# Stepwise changes to an antibody Fv against a MazG catalytic core

The target is the NTP pyrophosphohydrolase MazG putative catalytic core domain-containing protein from a marine sediment metagenome.

Target sequence: MDKDFDFKLAEPTELQVITRAIWNWANEIMPNRTPADAIKKLSMEEVPELWRSIKENGEVDEGEIADVLILALDICEMSCIDPAEAIHNKMVINMGRRWKFEHGVLQHED

Starting Fv, numbered sequentially along each chain: VH: EVQLQQSGPELVQPGASVKISCKTSGYYFHRQTIHWVKQSHGKSLEWIGGIRVKDDETSYKQSFKDKATLTVDKSSSTAYMELNSLTSEDSAVYYCATRHFDYWGQGTLVTVSA VL: DILLTQSPAILSVSPGERVSFSCRASQSLKRGLHWFQQRINGSPRLLIEYISIKVSGIPSRFSGSGSGTDFTLTINSVESEDIADYYCQQSYKLPLTFGSGTKLEIK

Here is the predicted structure of the unmutated complex.
């Protein structure tokens, strides 16, 4: 029986297509970048700029949140991580945690 | 930069086996999938199969299931393909490639002597 | 297995001409159609993935289009460095398959 491997997606989601497009663009302008370089830019530049848009303007700036997403997705592709799969798997874990509370233990979270 | 370096040409007798290596210089080899592709002289490309490094999960084209065996060695960042019971029909150039086919090895010529 | 039929087998054009390569699939591929270039004595090189997305480093003169079962690779203005074989490849269904190829020659 042939299993459906994650070799090269037959029907990529829009997120997967966008992620590849970002990575291809970034390869053109910064071919030697590393995940650490992108993380540094995210933490030192893009996240502070996003925070400033809230502090100064009272709302999330679309361009600033886009810059954060672009860097995160580029990091995923550089690291051979499928962002949709990673998010899905993490959300299954998050939802399962609430399930355990309801099935086995009375209780609450502090 | 990602590079795939394959082992050199093989001249072998019918009935023998060969094992072709594909050494990667890649930061995330453990997350890669390595494809293997056959190209007979003057002919198109034929996908043999692939192996996901993380868990050694393999998929083969049906016609190669009894011909090829794909393995990986994580410690050396190297993928391998073993071809058994060679015949003249197996004479070809064999390539390895990354998951998205965006990086390819230089090819390994296998010649099975008459 | 999904059959990819490329026609014609050989295209012969002059420098600066527009050329189109045809790939027809035996069933719908959705977005899972990709294009490769292979120069003489070279390894295949990915040009375009998912019908129309150019890979980094690919000149702007290359473009891809199509849908369903009919796909086209186009070079707007052929240059001498474009002499190569061109293959389509599908990733819609295992086993992955390649087209028969079209050889581009420059007059």
């Amino acid at each position: 029986m042939d299993k459906d491997f994650d070799f090269k997606l037959a029907e990529p989601t829009e997120l997967q297509v966008i992620t590849r497009a970002i990575w291809n663009w970034a390869n053109e302008i910064m071919p030697n970048r590393t995940p650490a370089d992108a993380i540094k830019k995210l933490s030192m530049e893009e996240v502070p700029e996003l925070w400033r848009s809230i502090k100064e303007n009272g709302e999330v700036d679309e361009g600033e949140i886009a810059d954060v997403l672009i860097l995160a997705l580029d990091i995923c592709e550089m690291s051979c991580i499928d962002p949709a799969e990673a998010i899905h798997n993490k959300m299954v874990i998050n939802m399962g945690r609430r399930w355990k509370f309801e099935h086995g233990v009375l209780q609450h979270e502090d | 930069e990602v590079q795939l370096q394959q082992s050199g040409p093989e001249l072998v007798q019918p009935g023998a086996s060969v094992k072709i290596s594909c050494k990667t210089s890649g930061y995330y080899f453990h997350r890669q999938t390595i494809h293997w592709v056959k190209q007979s002289h003057g002919k198109s490309l034929e996908w043999i199969g692939g192996i996901r490094v993380k868990d050694d999960e393999t998929s083969y084209k049906q016609s190669f299931k009894d011909k090829a065996t794909l393995t990986v060695d994580k410690s050396s960042s190297t993928a391998y393909m073993e071809l058994n019971s060679l015949t003249s029909e197996d004479s070809a150039v064999y390539y390895c490639a990354t998951r998205h086919f965006d990086y390819w090895g230089q090819g390994t010529l296998v010649t099975v002597s008459a | 297995d999904i059959l990819l039929t490329q026609s014609p087998a050989i295209l012969s054009v002059s420098p600066g001409e527009r050329v189109s390569f045809s790939c027809r699939a035996s069933q719908s591929l959705k977005r899972g159609l990709h294009w490769f270039q292979q120069r003489i004595n070279g390894s295949p090189r990915l040009l375009i993935e998912y019908i129309s997305i150019k890979v980094s480093g690919i000149p702007s003169r290359f473009s891809g289009s199509g849908s369903g079962t009919d796909f086209t690779l186009t070079i707007n203005s052929v240059e001498s460095e474009d002499i190569a074989d061109y293959y389509c490849q599908q990733s819609y269904k295992l086993p992955l398959t390649f087209g028969s190829g079209t050889k581009l020659e420059i007059k």

All structures here are models, and every effect on binding is a prediction drawn from them rather than a measurement.

## Step 1: VH Y28P/VL Y92K

VH Y28, in CDR-H1, lies against target P35, M78, S79 and C80, while VL Y92, in CDR-L3, rests on target A10 and E11. Replacing both leaves the ranking essentially unchanged, and the starting design stays. Proline keeps S79 and C80, and lysine only grazes A10, so neither ring seems essential at this stage.

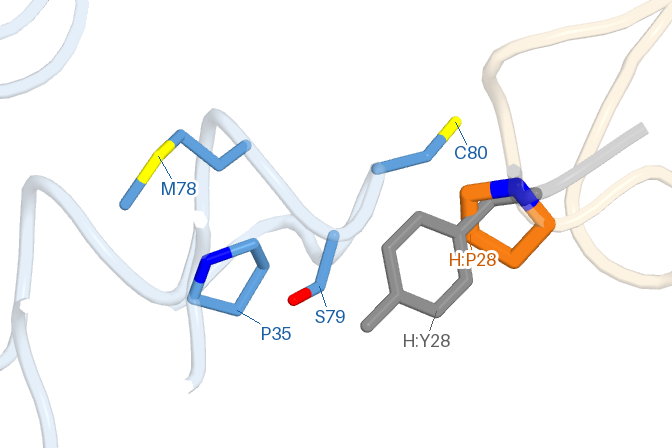
VH Y28P near target P35, M78, S79 and C80, with the old side chain gray, the new one orange and target residues blue. Each close-up shows one of several predicted models, with close polar atoms joined by dashes; the description keeps to bonds found in a majority of the models.

## Step 2: VH D102N

VH D102, in CDR-H3, forms a salt bridge with target R20. The amide version is computed to be neutral and is not kept. Asparagine hydrogen-bonds to R20 and touches target W23, suggesting that a polar partner can stand in for a charged one.

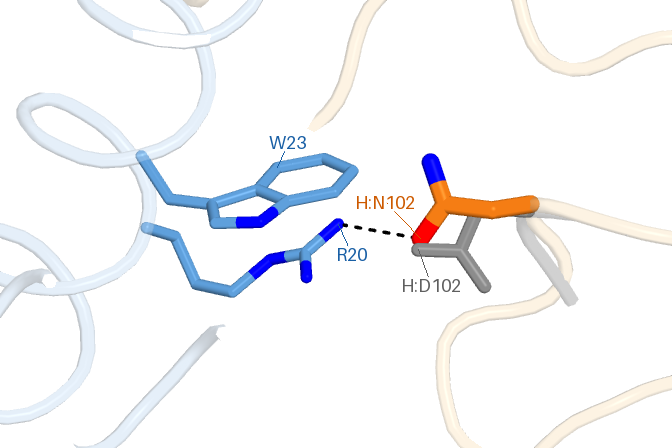
VH D102N with target R20 and W23.

## Step 3: VL S56N/S91W

VL S56 touches target N24 and E28, its backbone bonding to N24. VL S91 contacts target K8 and bonds to the backbone of L9. The pair ranks about level with the start and is dropped. Asparagine bonds to the E28 backbone instead, and tryptophan lies against L9 without the hydrogen bond, apparently an even trade.

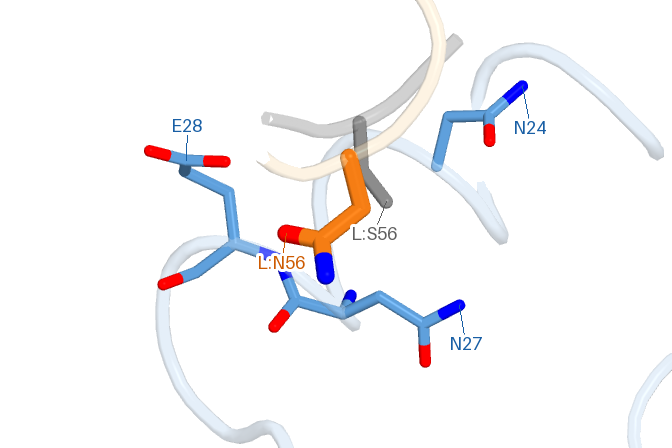
VL S56N with target N24, N27 and E28.

## Step 4: VH R99Y/VL S56N

VH R99, in CDR-H3, pairs with target D6, and VL S56 sits at target N24 and E28. Predicted binding hardly moves, so neither change is retained. Tyrosine meets target F7 and K8 and bonds to the L9 backbone, perhaps compensating for the lost salt bridge. The asparagine keeps only E28.

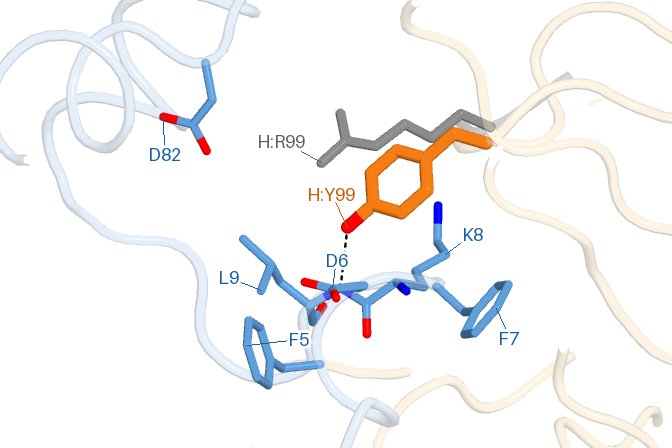
VH R99Y with target F5 through L9 and D82.

## Step 5: VH E57Q/VL H34N

Neither VH E57, in CDR-H2, nor VL H34, in CDR-L1, has a consistent contact with the target. The pair is predicted to improve binding and becomes the best design so far.

Glutamine just brushes target D6, and asparagine still makes no lasting contact. Elsewhere, VH R52 and R99 gain salt bridges to target E85 and D82, and VL Y92 bonds backbone to backbone with target E11. Removing a negative charge near D6 may ease repulsion, but the credit cannot be divided between the changes.

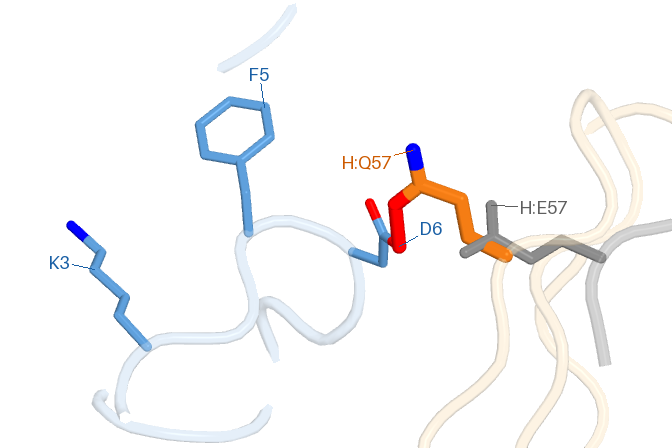
VH E57Q with target K3, F5 and D6.

## Step 6: VH R52K

VH R52, in CDR-H2, now pairs with target E85. Lysine ranks about the same, so arginine stays. The salt bridge survives, as one would expect if either positive group can serve.

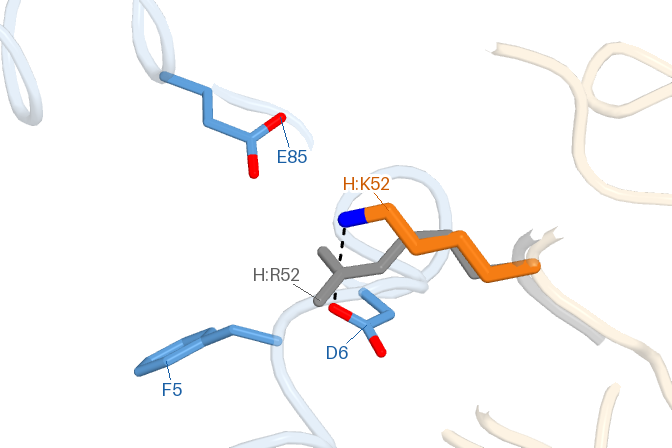
VH R52K with target F5, D6 and E85.

## Step 7: VL R31V/S52T

VL R31, in CDR-L1, forms a salt bridge with target E14 and leans on V17, while VL S52, in CDR-L2, has no regular partner. The modelled interface improves, and both changes are carried forward.

Valine only skims target P12 and V17, threonine stays out of contact, and VH W47 gains contact with target L9. These contacts do not readily explain the gain, though the E14 salt bridge is evidently dispensable.

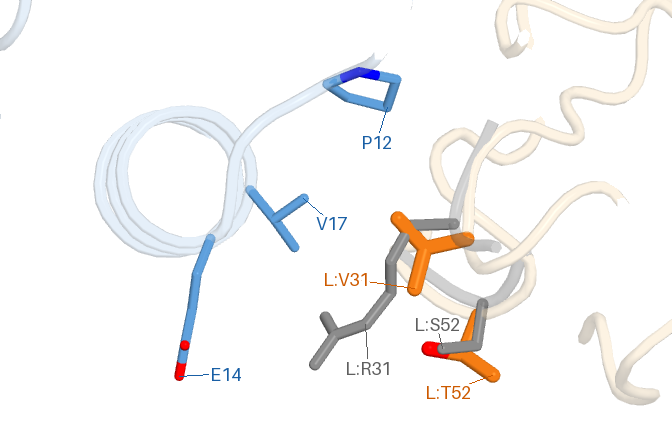
VL R31V/S52T with target P12, E14 and V17.

## Step 8: VL Y92I

VL Y92 holds target E11 through a bond between their backbones. Isoleucine is predicted to impair binding severely and is discarded. Its backbone bonds to target A10 instead, while VL S91 loses its own backbone bond to E11 and VH W47 leaves target L9. A β-branched side chain may disturb how CDR-L3 aligns with this target loop.

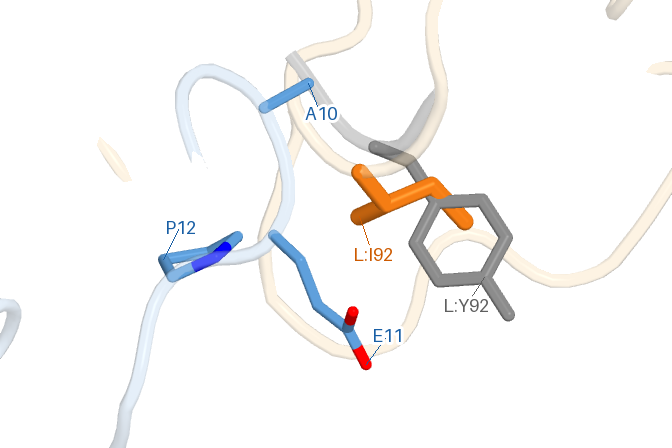
VL Y92I with target A10, E11 and P12.

## Step 9: VL V31Y

VL V31 makes only glancing contact with target P12 and V17. Tyrosine is computed to be favorable, giving a new best design so far.

The ring lies against target E14 and V17, while VL I53 gains contact with V17 and VL S56 with target E28. Tyrosine probably covers helix surface that valine is too short to reach, with a hydroxyl that suits the polar surroundings. As a lone change, it can take the credit.

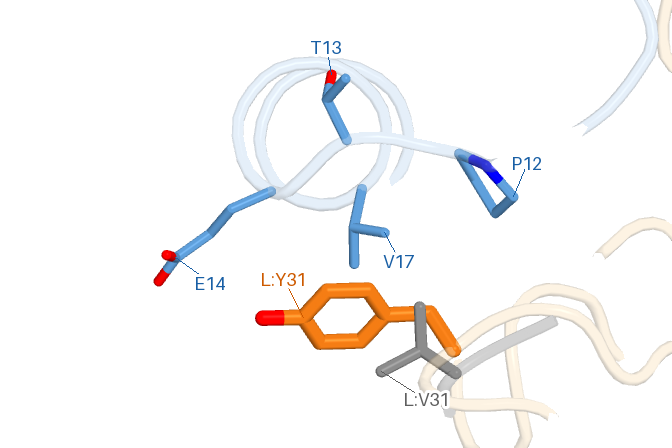
VL V31Y with target P12, T13, E14 and V17.

## Step 10: VH R52Y/D102A

In the best design so far, VH R52 rests on target F5, and VH D102 pairs with target R20. The double change ranks lower and is rejected. Tyrosine contacts target F7, alanine scarcely reaches R20, and the salt bridge between VH K54 and target E85 disappears. Depriving R20 of a polar partner is a plausible cost, though this pair cannot establish it.

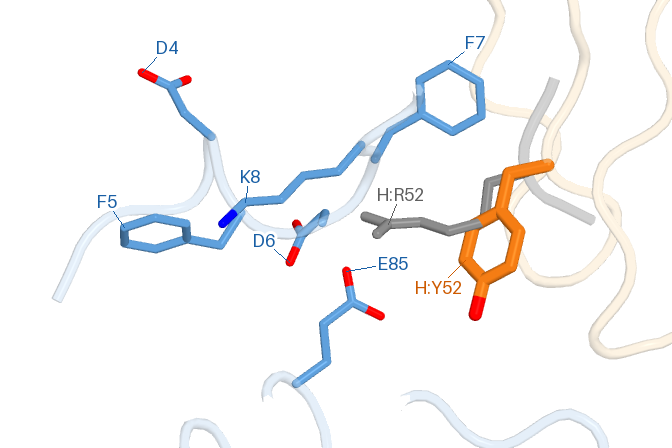
VH R52Y with target D4 through K8 and E85.

## Step 11: VH Y28F/R31A

VH Y28 touches target S79 and C80. VH R31, also in CDR-H1, bonds to the S79 backbone and lies along C80 and I81. The modelled interface deteriorates, so both original residues stay. Phenylalanine preserves the tyrosine's contacts, whereas alanine keeps only C80. That makes the arginine the likelier loss, its long chain having reached a backbone carbonyl at the end of a helix.

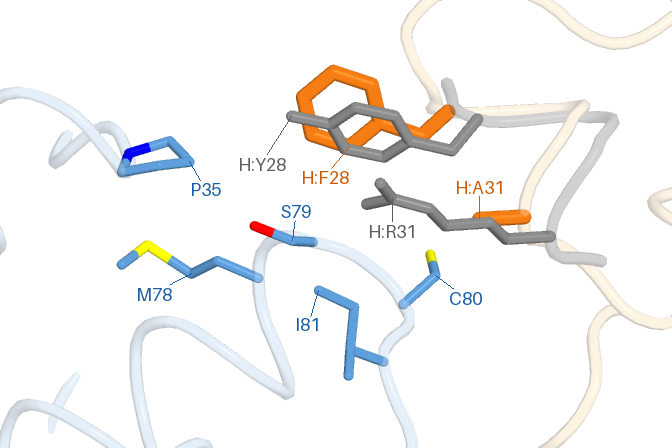
VH Y28F/R31A with target P35 and M78 through I81.

## Step 12: VL Y92L

This step returns to VL Y92 and its backbone bond with target E11. Leucine is computed to be unfavorable and is not adopted. It touches E11 without that bond, and VH T33, R52 and Q57 lose target F5. Leucine is not β-branched, so branching cannot be the whole story; purely aliphatic side chains may sit poorly beside this acidic residue.

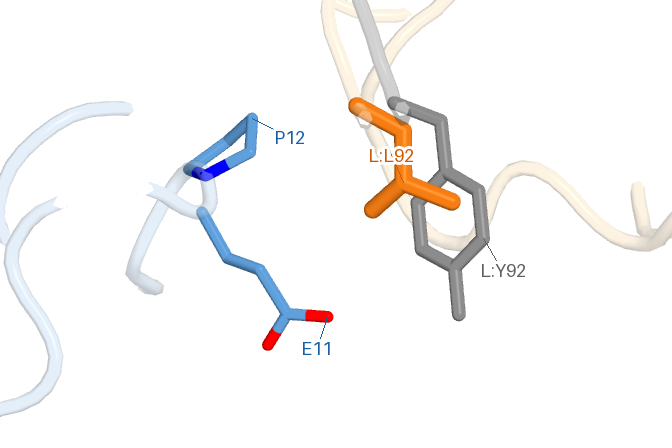
VL Y92L with target E11 and P12.

## Step 13: VH R52Y/D55N

VH R52 contacts target F5, while nearby VH D55 has no stable partner. Predicted binding is about the same, and the pair is set aside. Tyrosine touches target F7 and hydrogen-bonds to E85, possibly offsetting lost contacts with F5, and asparagine remains unengaged. Tolerance of tyrosine here casts more suspicion on VH D102A in step 10.

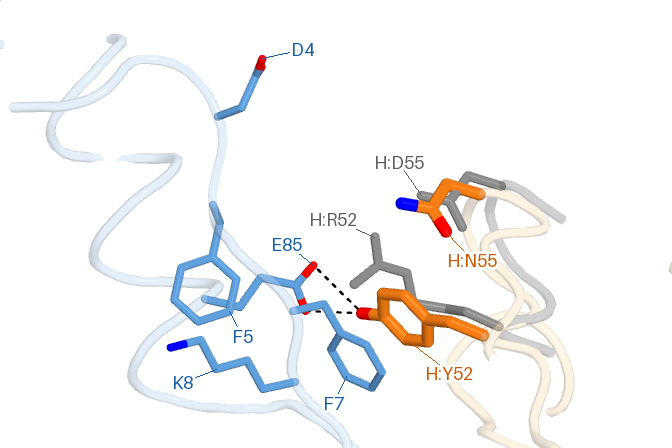
VH R52Y/D55N with target D4, F5, F7, K8 and E85.

## Step 14: VH R52Y/VL N34H

VH R52, on target F5, again becomes tyrosine, and VL N34, which makes no steady contact, reverts to histidine. The ranking holds level, leaving the best design so far in place. Tyrosine again finds target F7, and histidine stays clear of the target. This hints that VH E57Q mattered more in step 5, although the accompanying tyrosine clouds the comparison.

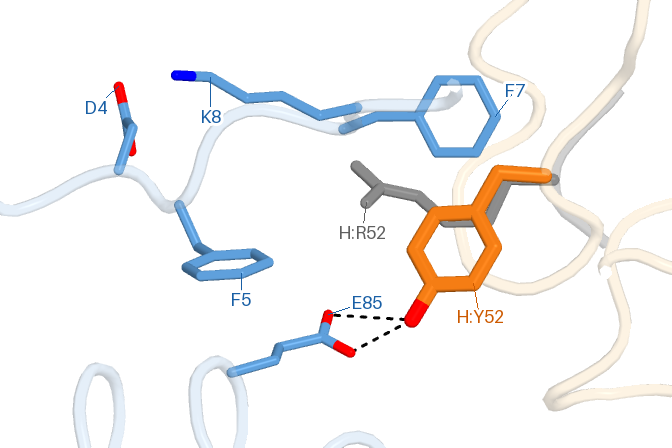
VH R52Y with target D4, F5, F7, K8 and E85.

## Step 15: VH Y28V/VL Y92E

VH Y28 lies on target S79 and C80, and VL Y92 bonds to the backbone of target E11. The combination is computed to be neutral and goes no further. Valine makes only faint contact, but glutamate preserves the backbone bond despite sharing the charge of E11. Keeping that bond may matter more than keeping an aromatic ring.

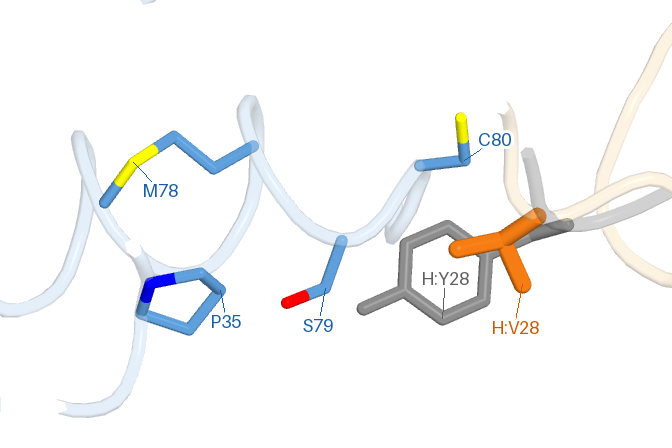
VH Y28V with target P35, M78, S79 and C80.

## Step 16: VH R31Y/VL S56M

VH R31 bonds to the target S79 backbone and touches C80 and I81. VL S56 contacts target N27 and E28, with a backbone bond to N24. Together the changes are predicted to impair binding, and neither is kept.

Methionine reproduces the serine's contacts, while tyrosine retains C80 and I81 but loses the S79 bond. That loss may be responsible, though the VH K54 link to target E85 and a VL E49 hydrogen bond to target N24 also vanish.

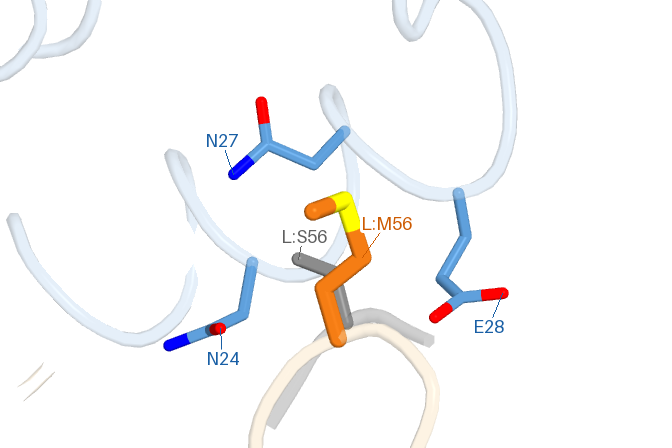
VL S56M with target N24, N27 and E28.

## Step 17: VH R31V/D102W

VH R31 engages target S79, C80 and I81, and VH D102 pairs with target R20. The variant ranks far lower and is rejected. Valine reaches only C80, and tryptophan lies on target W23 with no bond to R20. Removing both polar anchors probably outweighs the aromatic contact, though their shares cannot be separated.

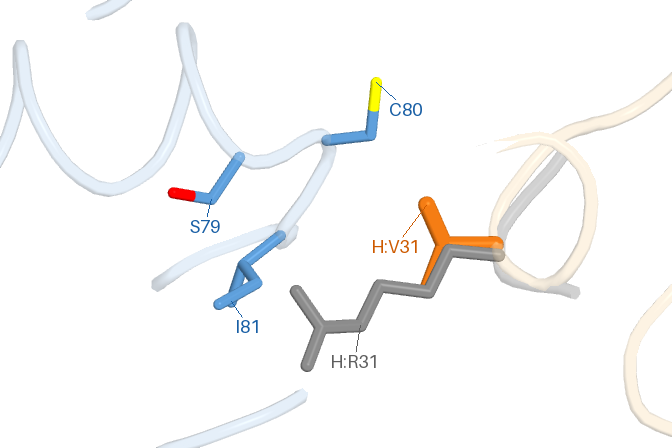
VH R31V with target S79, C80 and I81.

## The resulting design

The best design overall comes from step 9 and carries VH E57Q and VL R31Y/H34N/S52T. It ranks far higher than the start, and its modelled interface is of moderate confidence.

Final sequence: VH: EVQLQQSGPELVQPGASVKISCKTSGYYFHRQTIHWVKQSHGKSLEWIGGIRVKDDQTSYKQSFKDKATLTVDKSSSTAYMELNSLTSEDSAVYYCATRHFDYWGQGTLVTVSA VL: DILLTQSPAILSVSPGERVSFSCRASQSLKYGLNWFQQRINGSPRLLIEYITIKVSGIPSRFSGSGSGTDFTLTINSVESEDIADYYCQQSYKLPLTFGSGTKLEIK

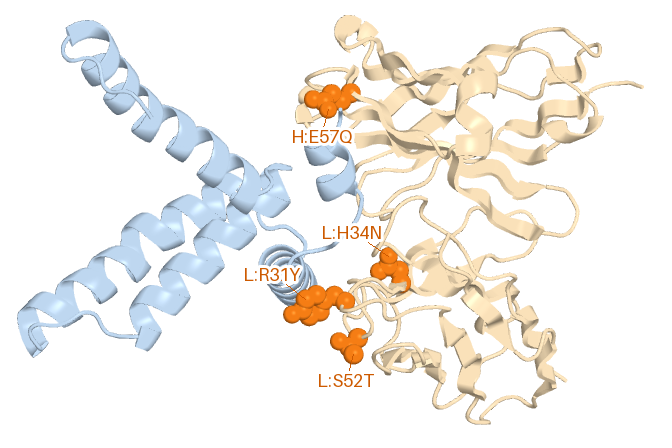
The whole final complex, with the target pale blue, the binder pale orange and side chains that differ from the start as orange spheres.

## What this target wants from a binder

Along the target helix from E14 to E28, the predictions favor tyrosine at VL 31 over valine, covering E14 and V17, with VL Y50 and I53 also on V17. Target R20 is met by VL E49 and VH D102. VH 102 appears to need a hydrogen-bond acceptor: asparagine is tolerated in the starting design, whereas alanine and tryptophan occur only in lower-ranking pairs.

At target S79 to I81, the models favor arginine at VH 31. Every replacement loses the S79 bond and ranks lower, although each comes with a second change. At target E11, they favor preserving the backbone bonds from VL S91 and Y92, and avoiding isoleucine or leucine at VL 92.

Near target D6, neutral glutamine at VH 57 is tentatively preferred to glutamate, while VH K54 and R99 complement the acidic target residues E85 and D82. VH 28 and VH 52 look more permissive, and trading target F5 for F7 need not change predicted binding. Above all, the predictions discourage exchanging the polar partners of R20 and the S79 backbone for hydrophobic side chains.